The target was a phasin protein from Methylobacterium sp. yr668: MEMSPDLVMDGLRGLAAVLSIGSSVKNLSQKNQLQPAQALEKFKETATPEQLKQLQDPQVVQSTIGMMVITQRLLSQLADEADKCERTYIEARGRAKTDRALDEAKEKAQKCMCRVLRDIRGHNNGNLPGQIFEDWWDAYQCP

The starting design was an 87-residue minibinder: RKRRLRRFIEREIESAQEILRSGDPDDPAVTAATLAYIIFLLSLLELLEEADDDDDDEIERIRFRLVFAYFRARRFLRRRRRRRRRR

In silico complex, binder last:
């Protein structure tokens, strides 16, 4: 929880890499097409006897798959939103001819990404879901 | 790094398996949420093992997915236990 100066600098570099996370998470999701039913069947290969007994209940199976699908879709949506924020910023920065226009592009990117972070917070009952997201919030200077 | 993240995921899998083992599992929603979490963690562990040790971007993307899923699962489980207690 406490961070040394070196760990903070590493975290900021990690956040810079995460700024391109939208397209990278999208590519990873497409490359790693987790088929929830297939992942469940693979899990059965290492499941305990108690877990296998629970998986005999069709309601448990259907709910497990449903929660996996919802989680994957939510992550994909958030990645798409972050990717859009980044693409819009790159376009606006490329057209900026003055320091004022550049500052406006940065401010719009900040607001765009902070909306993504607020959406994440909303899905977690009003709280950011860990230090990585708190670091993002701070890096983008979200109000 | 990669080794630290792997150990955290492994501890979380064991902790989630203990919840299934020691819980009173007449609540299928708790069972399903816990199983979905375990399976998601196993998928992340597989992705982490495939990542190059020096691919910091990939390791951080896996960490992002882990942190999101971890807090979502824990909040769901805490809400289900509070509703049962209020009955």
């Amino acid at each position: 929880m406490e961070m040394s100066p070196d760990l903070v600098m590493d975290g900021l570099r990690g956040l810079a890499a995460v700024l391109s996370i939208g397209s990278s998470v999208k590519n990873l999701s497409q490359k790693n097409q987790l088929q929830p039913a297939q992942a469940l069947e693979k899990f059965k290969e290492t499941a305990t006897p108690e877990q296998l007994k629970q998986l005999q209940d069709p309601q448990v199976v259907q709910s497990t798959i449903g929660m996996m699908v919802i989680t994957q879709r939510l992550l994909s949506q958030l990645a798409d939103e972050a990717d859009k924020c980044e693409r819009t910023y790159i376009e606006a920065r490329g057209r900026a001819k003055t320091d004022r226009a550049l500052d406006e592009a940065k401010e719009k990117a900040q607001k765009c990404m902070c909306r993504v972070l607020r959406d994440i917070r909303g899905h977690n009952n009003g709280n950011l879901p860990g230090q990585i997201f708190e670091d993002w919030w701070d890096a983008y200077q979200c109000p | 790094r990669k080794r630290r993240l792997r150990r955290f995921i492994e501890r979380e899998i064991e902790s989630a398996q203990e919840i299934l083992r020691s819980g009173d599992p007449d609540d299928p929603a708790v069972t399903a949420a816990t199983l979905a979490y375990i399976i998601f963690l196993l998928s992340l562990l597989e992705l982490l093992e495939e990542a190059d040790d020096d691919d910091d971007d990939e390791i951080e993307r896996i960490r992002f997915r882990l942190v999101f899923a971890y807090f979502r699962a824990r909040r769901f489980l805490r809400r289900r236990r509070r509703r049962r207690r209020r009955r």

The site was largely helical. The binder's second helix lay against target F43, L55, T64, M67 and M68, while its third met target I21, L75, L78, F133 and W136. All structures and outcomes came from computer predictions, with no experimental confirmation. Each trial mutated the current lead, initially the starting design, and replaced it only if it ranked better.

In the first trial, A32L+R65Q+F68W was predicted to be detrimental to binding. In the binder, A32 had rested against target S63 and T64, F68 had met target L74, L75 and L78, and R65 had only grazed the site. The variant could not be placed reliably. Enlarging two packed side chains may have crowded the interface, but no single mutation could be blamed.

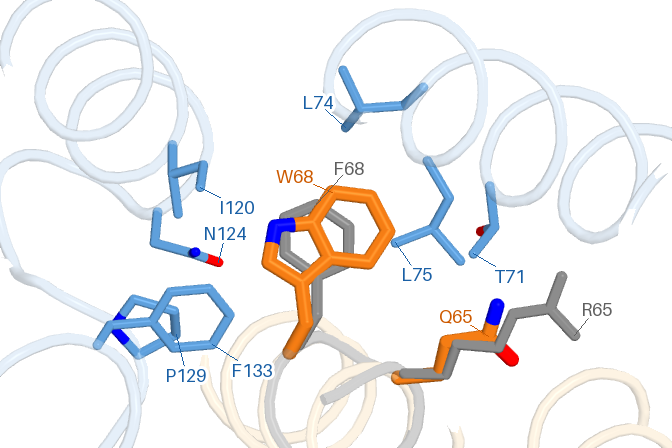
F68W and R65Q are overlaid on the earlier pose near target L74, L75 and F133, with old side chains gray, new ones orange and target residues blue. These views use one predicted model apiece and draw its polar contacts as dashes; the text counts only contacts that most of the models share.

In terms of predicted binding, A32H+L35H+F76S was a step backward from the current lead. These binder positions had touched target S63 and T64, F43 and L55, and M67, respectively. No dependable pose emerged, perhaps because three nonpolar contacts became more polar at once.

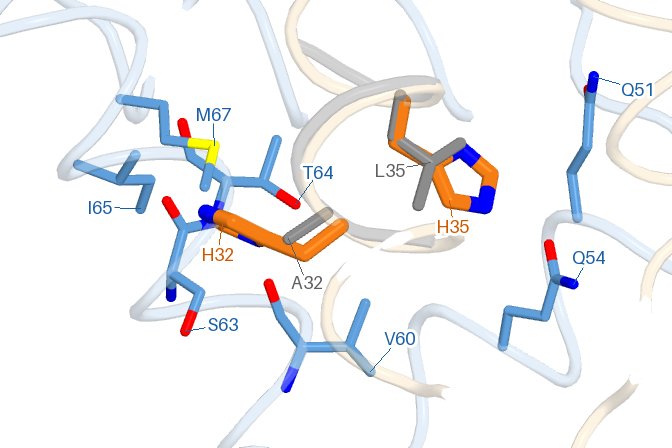
L35H and A32H are overlaid on the earlier pose near target Q54, S63 and T64.

The computed verdict on E46W was improved binding. On the second helix, glutamate's salt bridge with target K42 gave way to tryptophan packing against target L34, A39 and K42. The broad ring probably compensated by burying more nonpolar surface. This variant became the current lead.

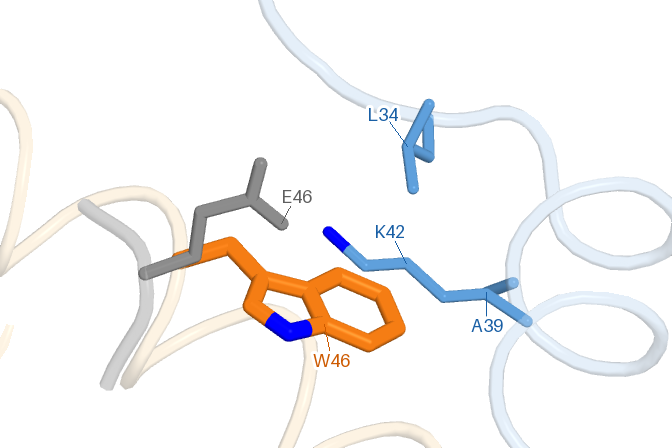
E46W is shown with target L34, A39 and K42.

The T31Q+L35S form was predicted to perform far worse than the current lead. Binder T31 had touched target Q54, and binder L35 had covered target F43 and L55. The variant found no convincing pose. Serine may have left that greasy patch uncovered, although T31Q could also have contributed.

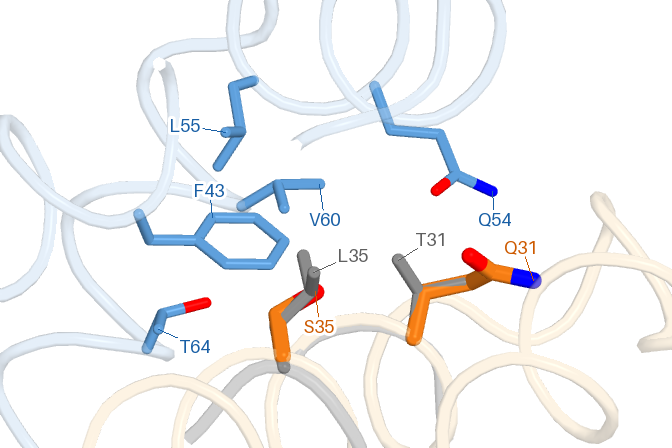
L35S and T31Q are overlaid on the earlier pose near target F43, Q54 and L55.

Carrying L35Y+F71G, the binder was improved in predicted binding. Tyrosine kept leucine's contacts with target F43 and L55, reached target Q51, Q54 and T64, and hydrogen-bonded to Q54. Glycine, on the third helix, gave up phenylalanine's contact with target P129. Tyrosine's ring and hydroxyl plausibly suited this partly polar patch, but the credit belonged to the pair, and both were carried forward.

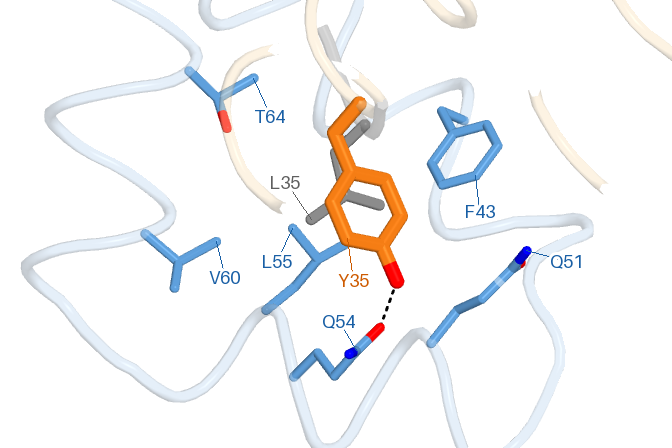
L35Y is shown with target F43, Q51, Q54 and L55.

Y35V was likely to be highly detrimental to binding. Valine still touched target F43 and T64 but lost Q51, L55 and Q54, including the hydrogen bond. Being nonpolar was apparently not enough here, and the side chain also needed reach.

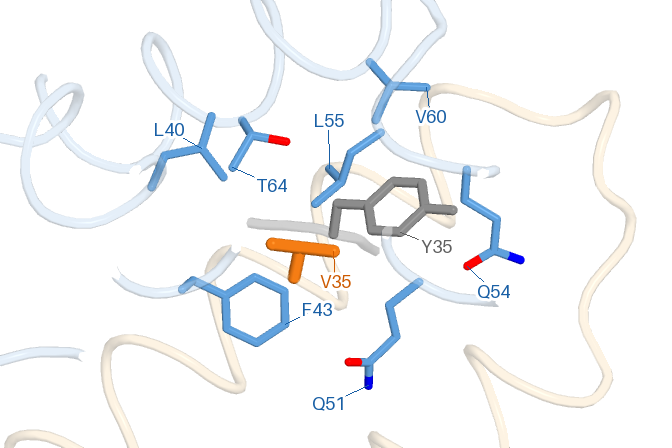
Y35V is shown with target F43, Q54, L55 and T64.

R75Y was neither a gain nor a loss in predicted binding. Tyrosine kept the third helix's contact with target N125 but lost arginine's hydrogen bond to the backbone of target H123. Binder R72 took over that bond while releasing target T71, which may have evened things out. The current lead kept R75.

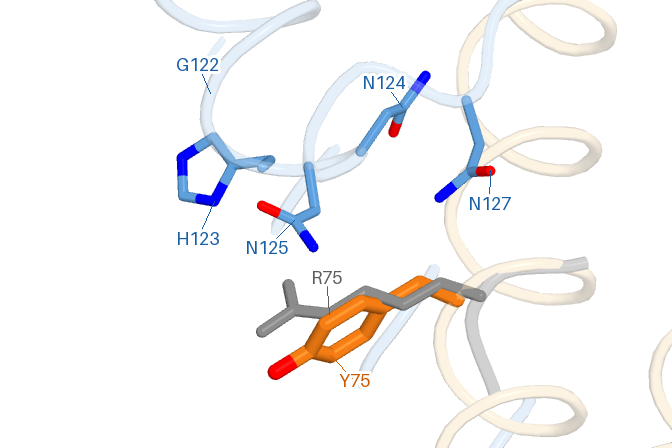
R75Y is shown with target H123, N124 and N125.

The modelled verdict on F68Y+R72K was reduced binding. Binder F68 had packed against target T71, L74, L75, L78 and H123, whereas tyrosine retained only T71 and L75. Lysine exchanged arginine's hydrogen bond to target T71 for one to the target's H123 backbone. A hydroxyl may fit poorly among those leucines, though neither mutation was tested alone.

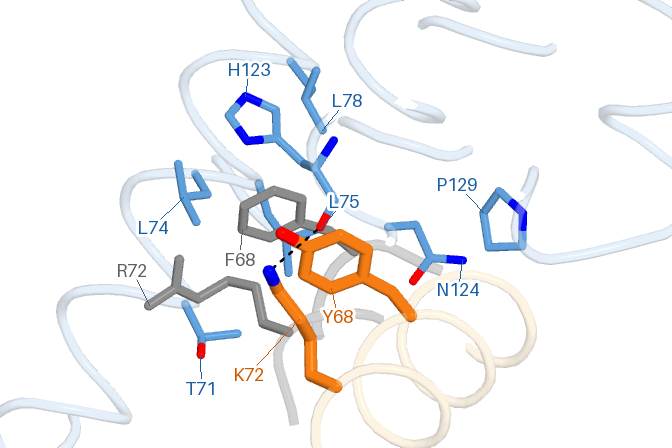
F68Y and R72K are shown with target T71, L74, L75 and H123.

Against the target, the E58M+V67W+Y70F form was computed to perform far worse than the current lead. Binder E58 had made no lasting contact, while binder V67 and Y70 had both rested on the target loop at P129. No reliable pose was obtained, so crowding by tryptophan remained only a possible cause.

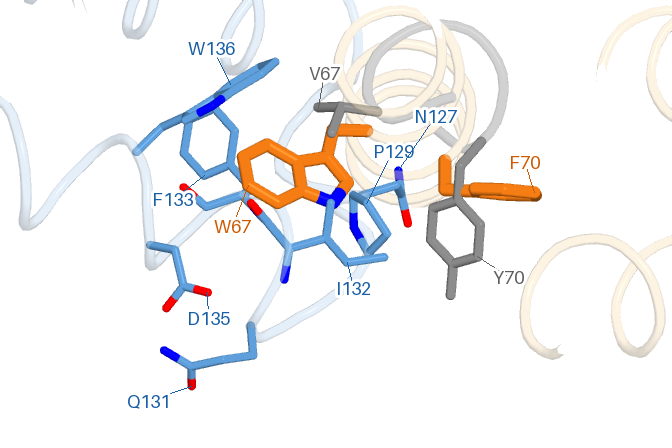
V67W and Y70F are overlaid on the earlier pose near target P129, F133 and W136.

With A29L, the binder was essentially unchanged in predicted binding. On the second helix, leucine packed against target M67, which alanine had only brushed, while binder R75 lost touch with target N125. The added contact apparently brought no net benefit, and alanine stayed.

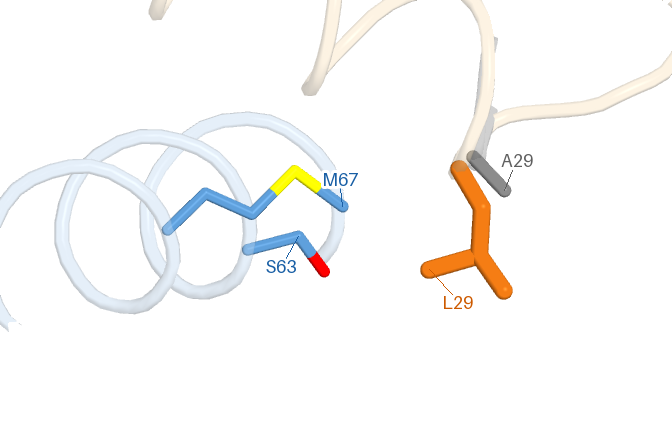
A29L is shown with target S63 and M67.

F40M+W46E+R61K was predicted to be highly beneficial for binding. Methionine kept phenylalanine's contact with target T71 and traded target L75 for M68. Glutamate restored the salt bridge to target K42. Lysine packed against target S24 and L28, where arginine had touched I21 and hydrogen-bonded to S24. Elsewhere, binder L5 gained target I132, binder Q17 hydrogen-bonded to target Q51, and binder F64 reached target V25.

Flexible methionine may have let the helices settle better, but the three effects could not be separated. All three entered the current lead, undoing the earlier E46W gain's mutation and showing that a once useful substitution need not be permanent.

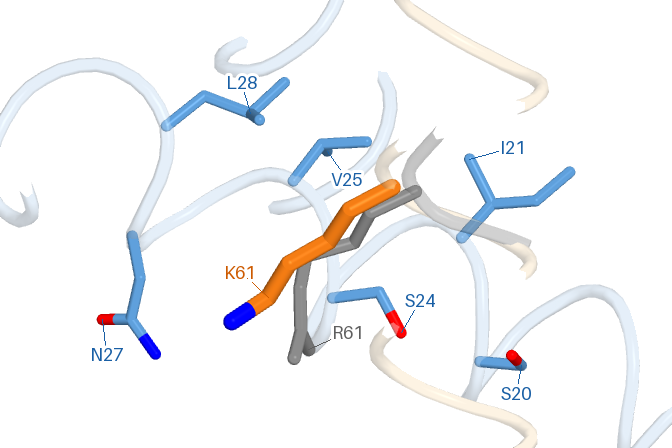
R61K is shown with target I21, S24 and L28.

In predicted binding, R63Q+R65M was a large step backward. On the third helix, glutamine kept target I132 but lost W136. Methionine kept target L28 and L75 but lost arginine's hydrogen bond to target Q33. Binder L5 and F8 also came away from target I132, suggesting that the damage spread to the first helix.

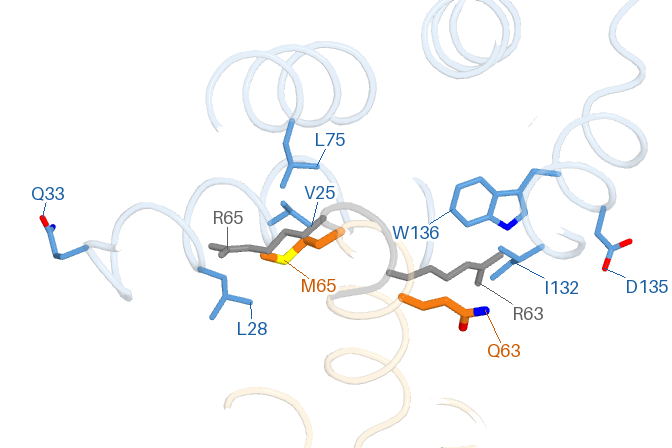
R65M and R63Q are shown with target L28, Q33, I132 and W136.

The computed verdict on R63N was greatly reduced binding. Arginine had lain against target I132 and W136, but asparagine held no stable contact, and binder L5 and F8 again lost their hold. This single mutation suggested that arginine's long side chain helped seat this edge of the interface.

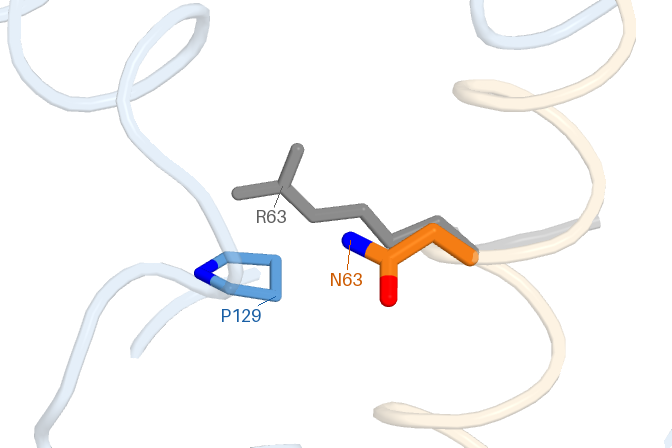
R63N is shown near target P129, with the old binder overlaid on the new pose.

The R65W+V67W form was expected to bind far worse than the current lead. Binder W65 lost target L28 and the hydrogen bond to Q33, reaching I21 and V25 instead. Binder W67 spread across target I120, N124, L128, P129 and F133, where valine had touched P129 and W136. Despite these additions, binder L5 and F8 lost contacts, so the bulky rings may have displaced more useful packing.

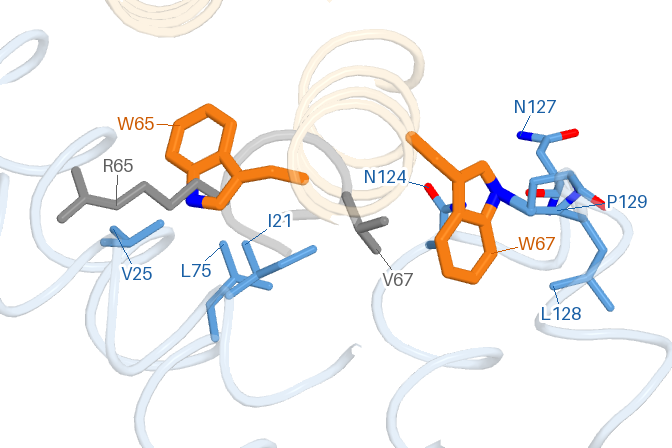
V67W and R65W are shown with target I21, V25, L128 and P129.

Carrying L47E, the binder was about the same in predicted binding. Leucine on the second helix had touched target Q33, whereas glutamate had no consistent partner. That contact seemed dispensable, but with nothing gained, leucine stayed.

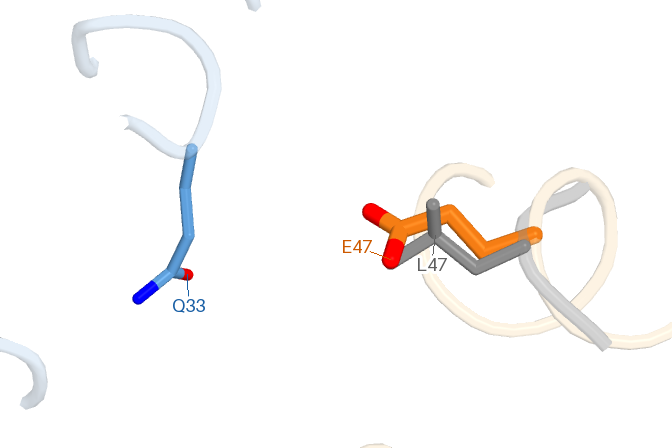
L47E is shown with target Q33.

A32F+A33S+F64I was likely to be very detrimental to binding. Binder F64 had filled a pocket lined by target I21, V25, L28, L75, L78, A79, I120 and W136, but isoleucine touched only target V18. Binder F32 lost target T64, binder S33 scarcely reached target M67, and the pose shifted. Both an emptied pocket and crowding at position 32 were plausible causes.

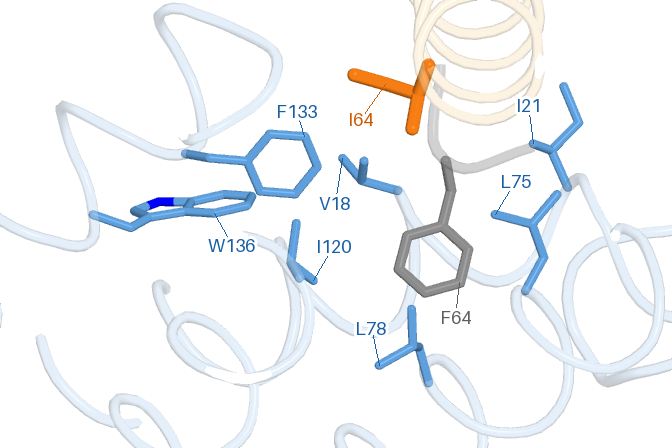
F64I is shown with target V18, I21, L75 and W136.

I39Q was a major step backward in predicted binding. On the second helix, isoleucine had nestled among target A39, L40, F43 and M68. With glutamine, the binder could not be placed with confidence, probably because this nonpolar cluster offered little to satisfy a buried amide.

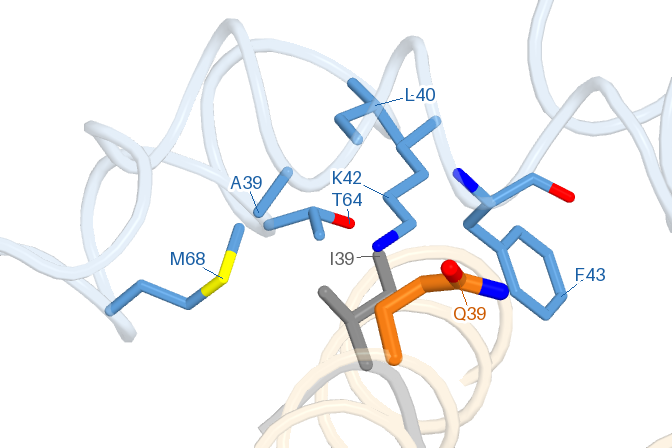
I39Q is overlaid on the earlier pose near target A39, L40, F43 and M68.

The modelled verdict on K61R+F64A+F76Y was sharply reduced binding. Binder A64 kept only W136 of the target pocket, binder R61 lost target S24 and L28, and binder Y76 just skimmed target M67. Removing the ring at position 64 was the likeliest cause, although it was not isolated.

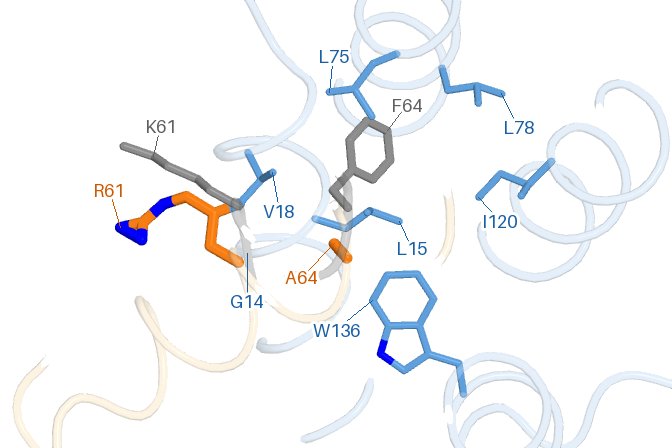
F64A and K61R are shown with target V18, L75, L78 and W136.

The best design overall came from the eleventh trial. It carried L35Y+F40M+R61K+F71G relative to the start and was predicted to bind far better, with a confidently modelled interface: RKRRLRRFIEREIESAQEILRSGDPDDPAVTAATYAYIIMLLSLLELLEEADDDDDDEIEKIRFRLVFAYGRARRFLRRRRRRRRRR

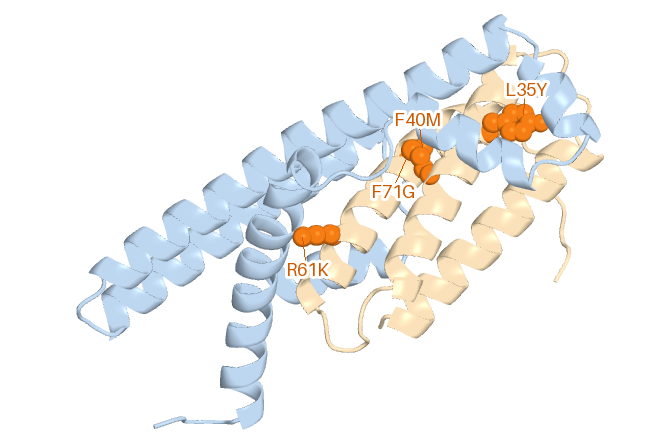
The final complex is shown with the target pale blue, the binder pale orange and side chains that differ from the start as orange spheres.

For this target, the predictions favor two hydrophobic anchoring regions. On the binder's second helix, they favor nonpolar I39 against target L40, F43 and M68, and the reach of Y35 across target F43, L55 and Q54. On the third, they favor F64 and F68 against the surface around target L75, L78 and I120, with long R63 along target I132 and W136. Single mutations support positions 35, 39 and 63, while the case for 64 and 68 rests on combinations.

The best model also has a small A32, a compact V67, flexible M40 and K61, and polar links from binder E46 to target K42 and from binder R65 to target Q33. Binder positions 29, 47 and 75 tolerated the substitutions tried. The predictions argue against shortening 35 or 63 and against an amide at 39. Less directly, they discourage shrinking 64 or adding bulk at 32, 67 or 68.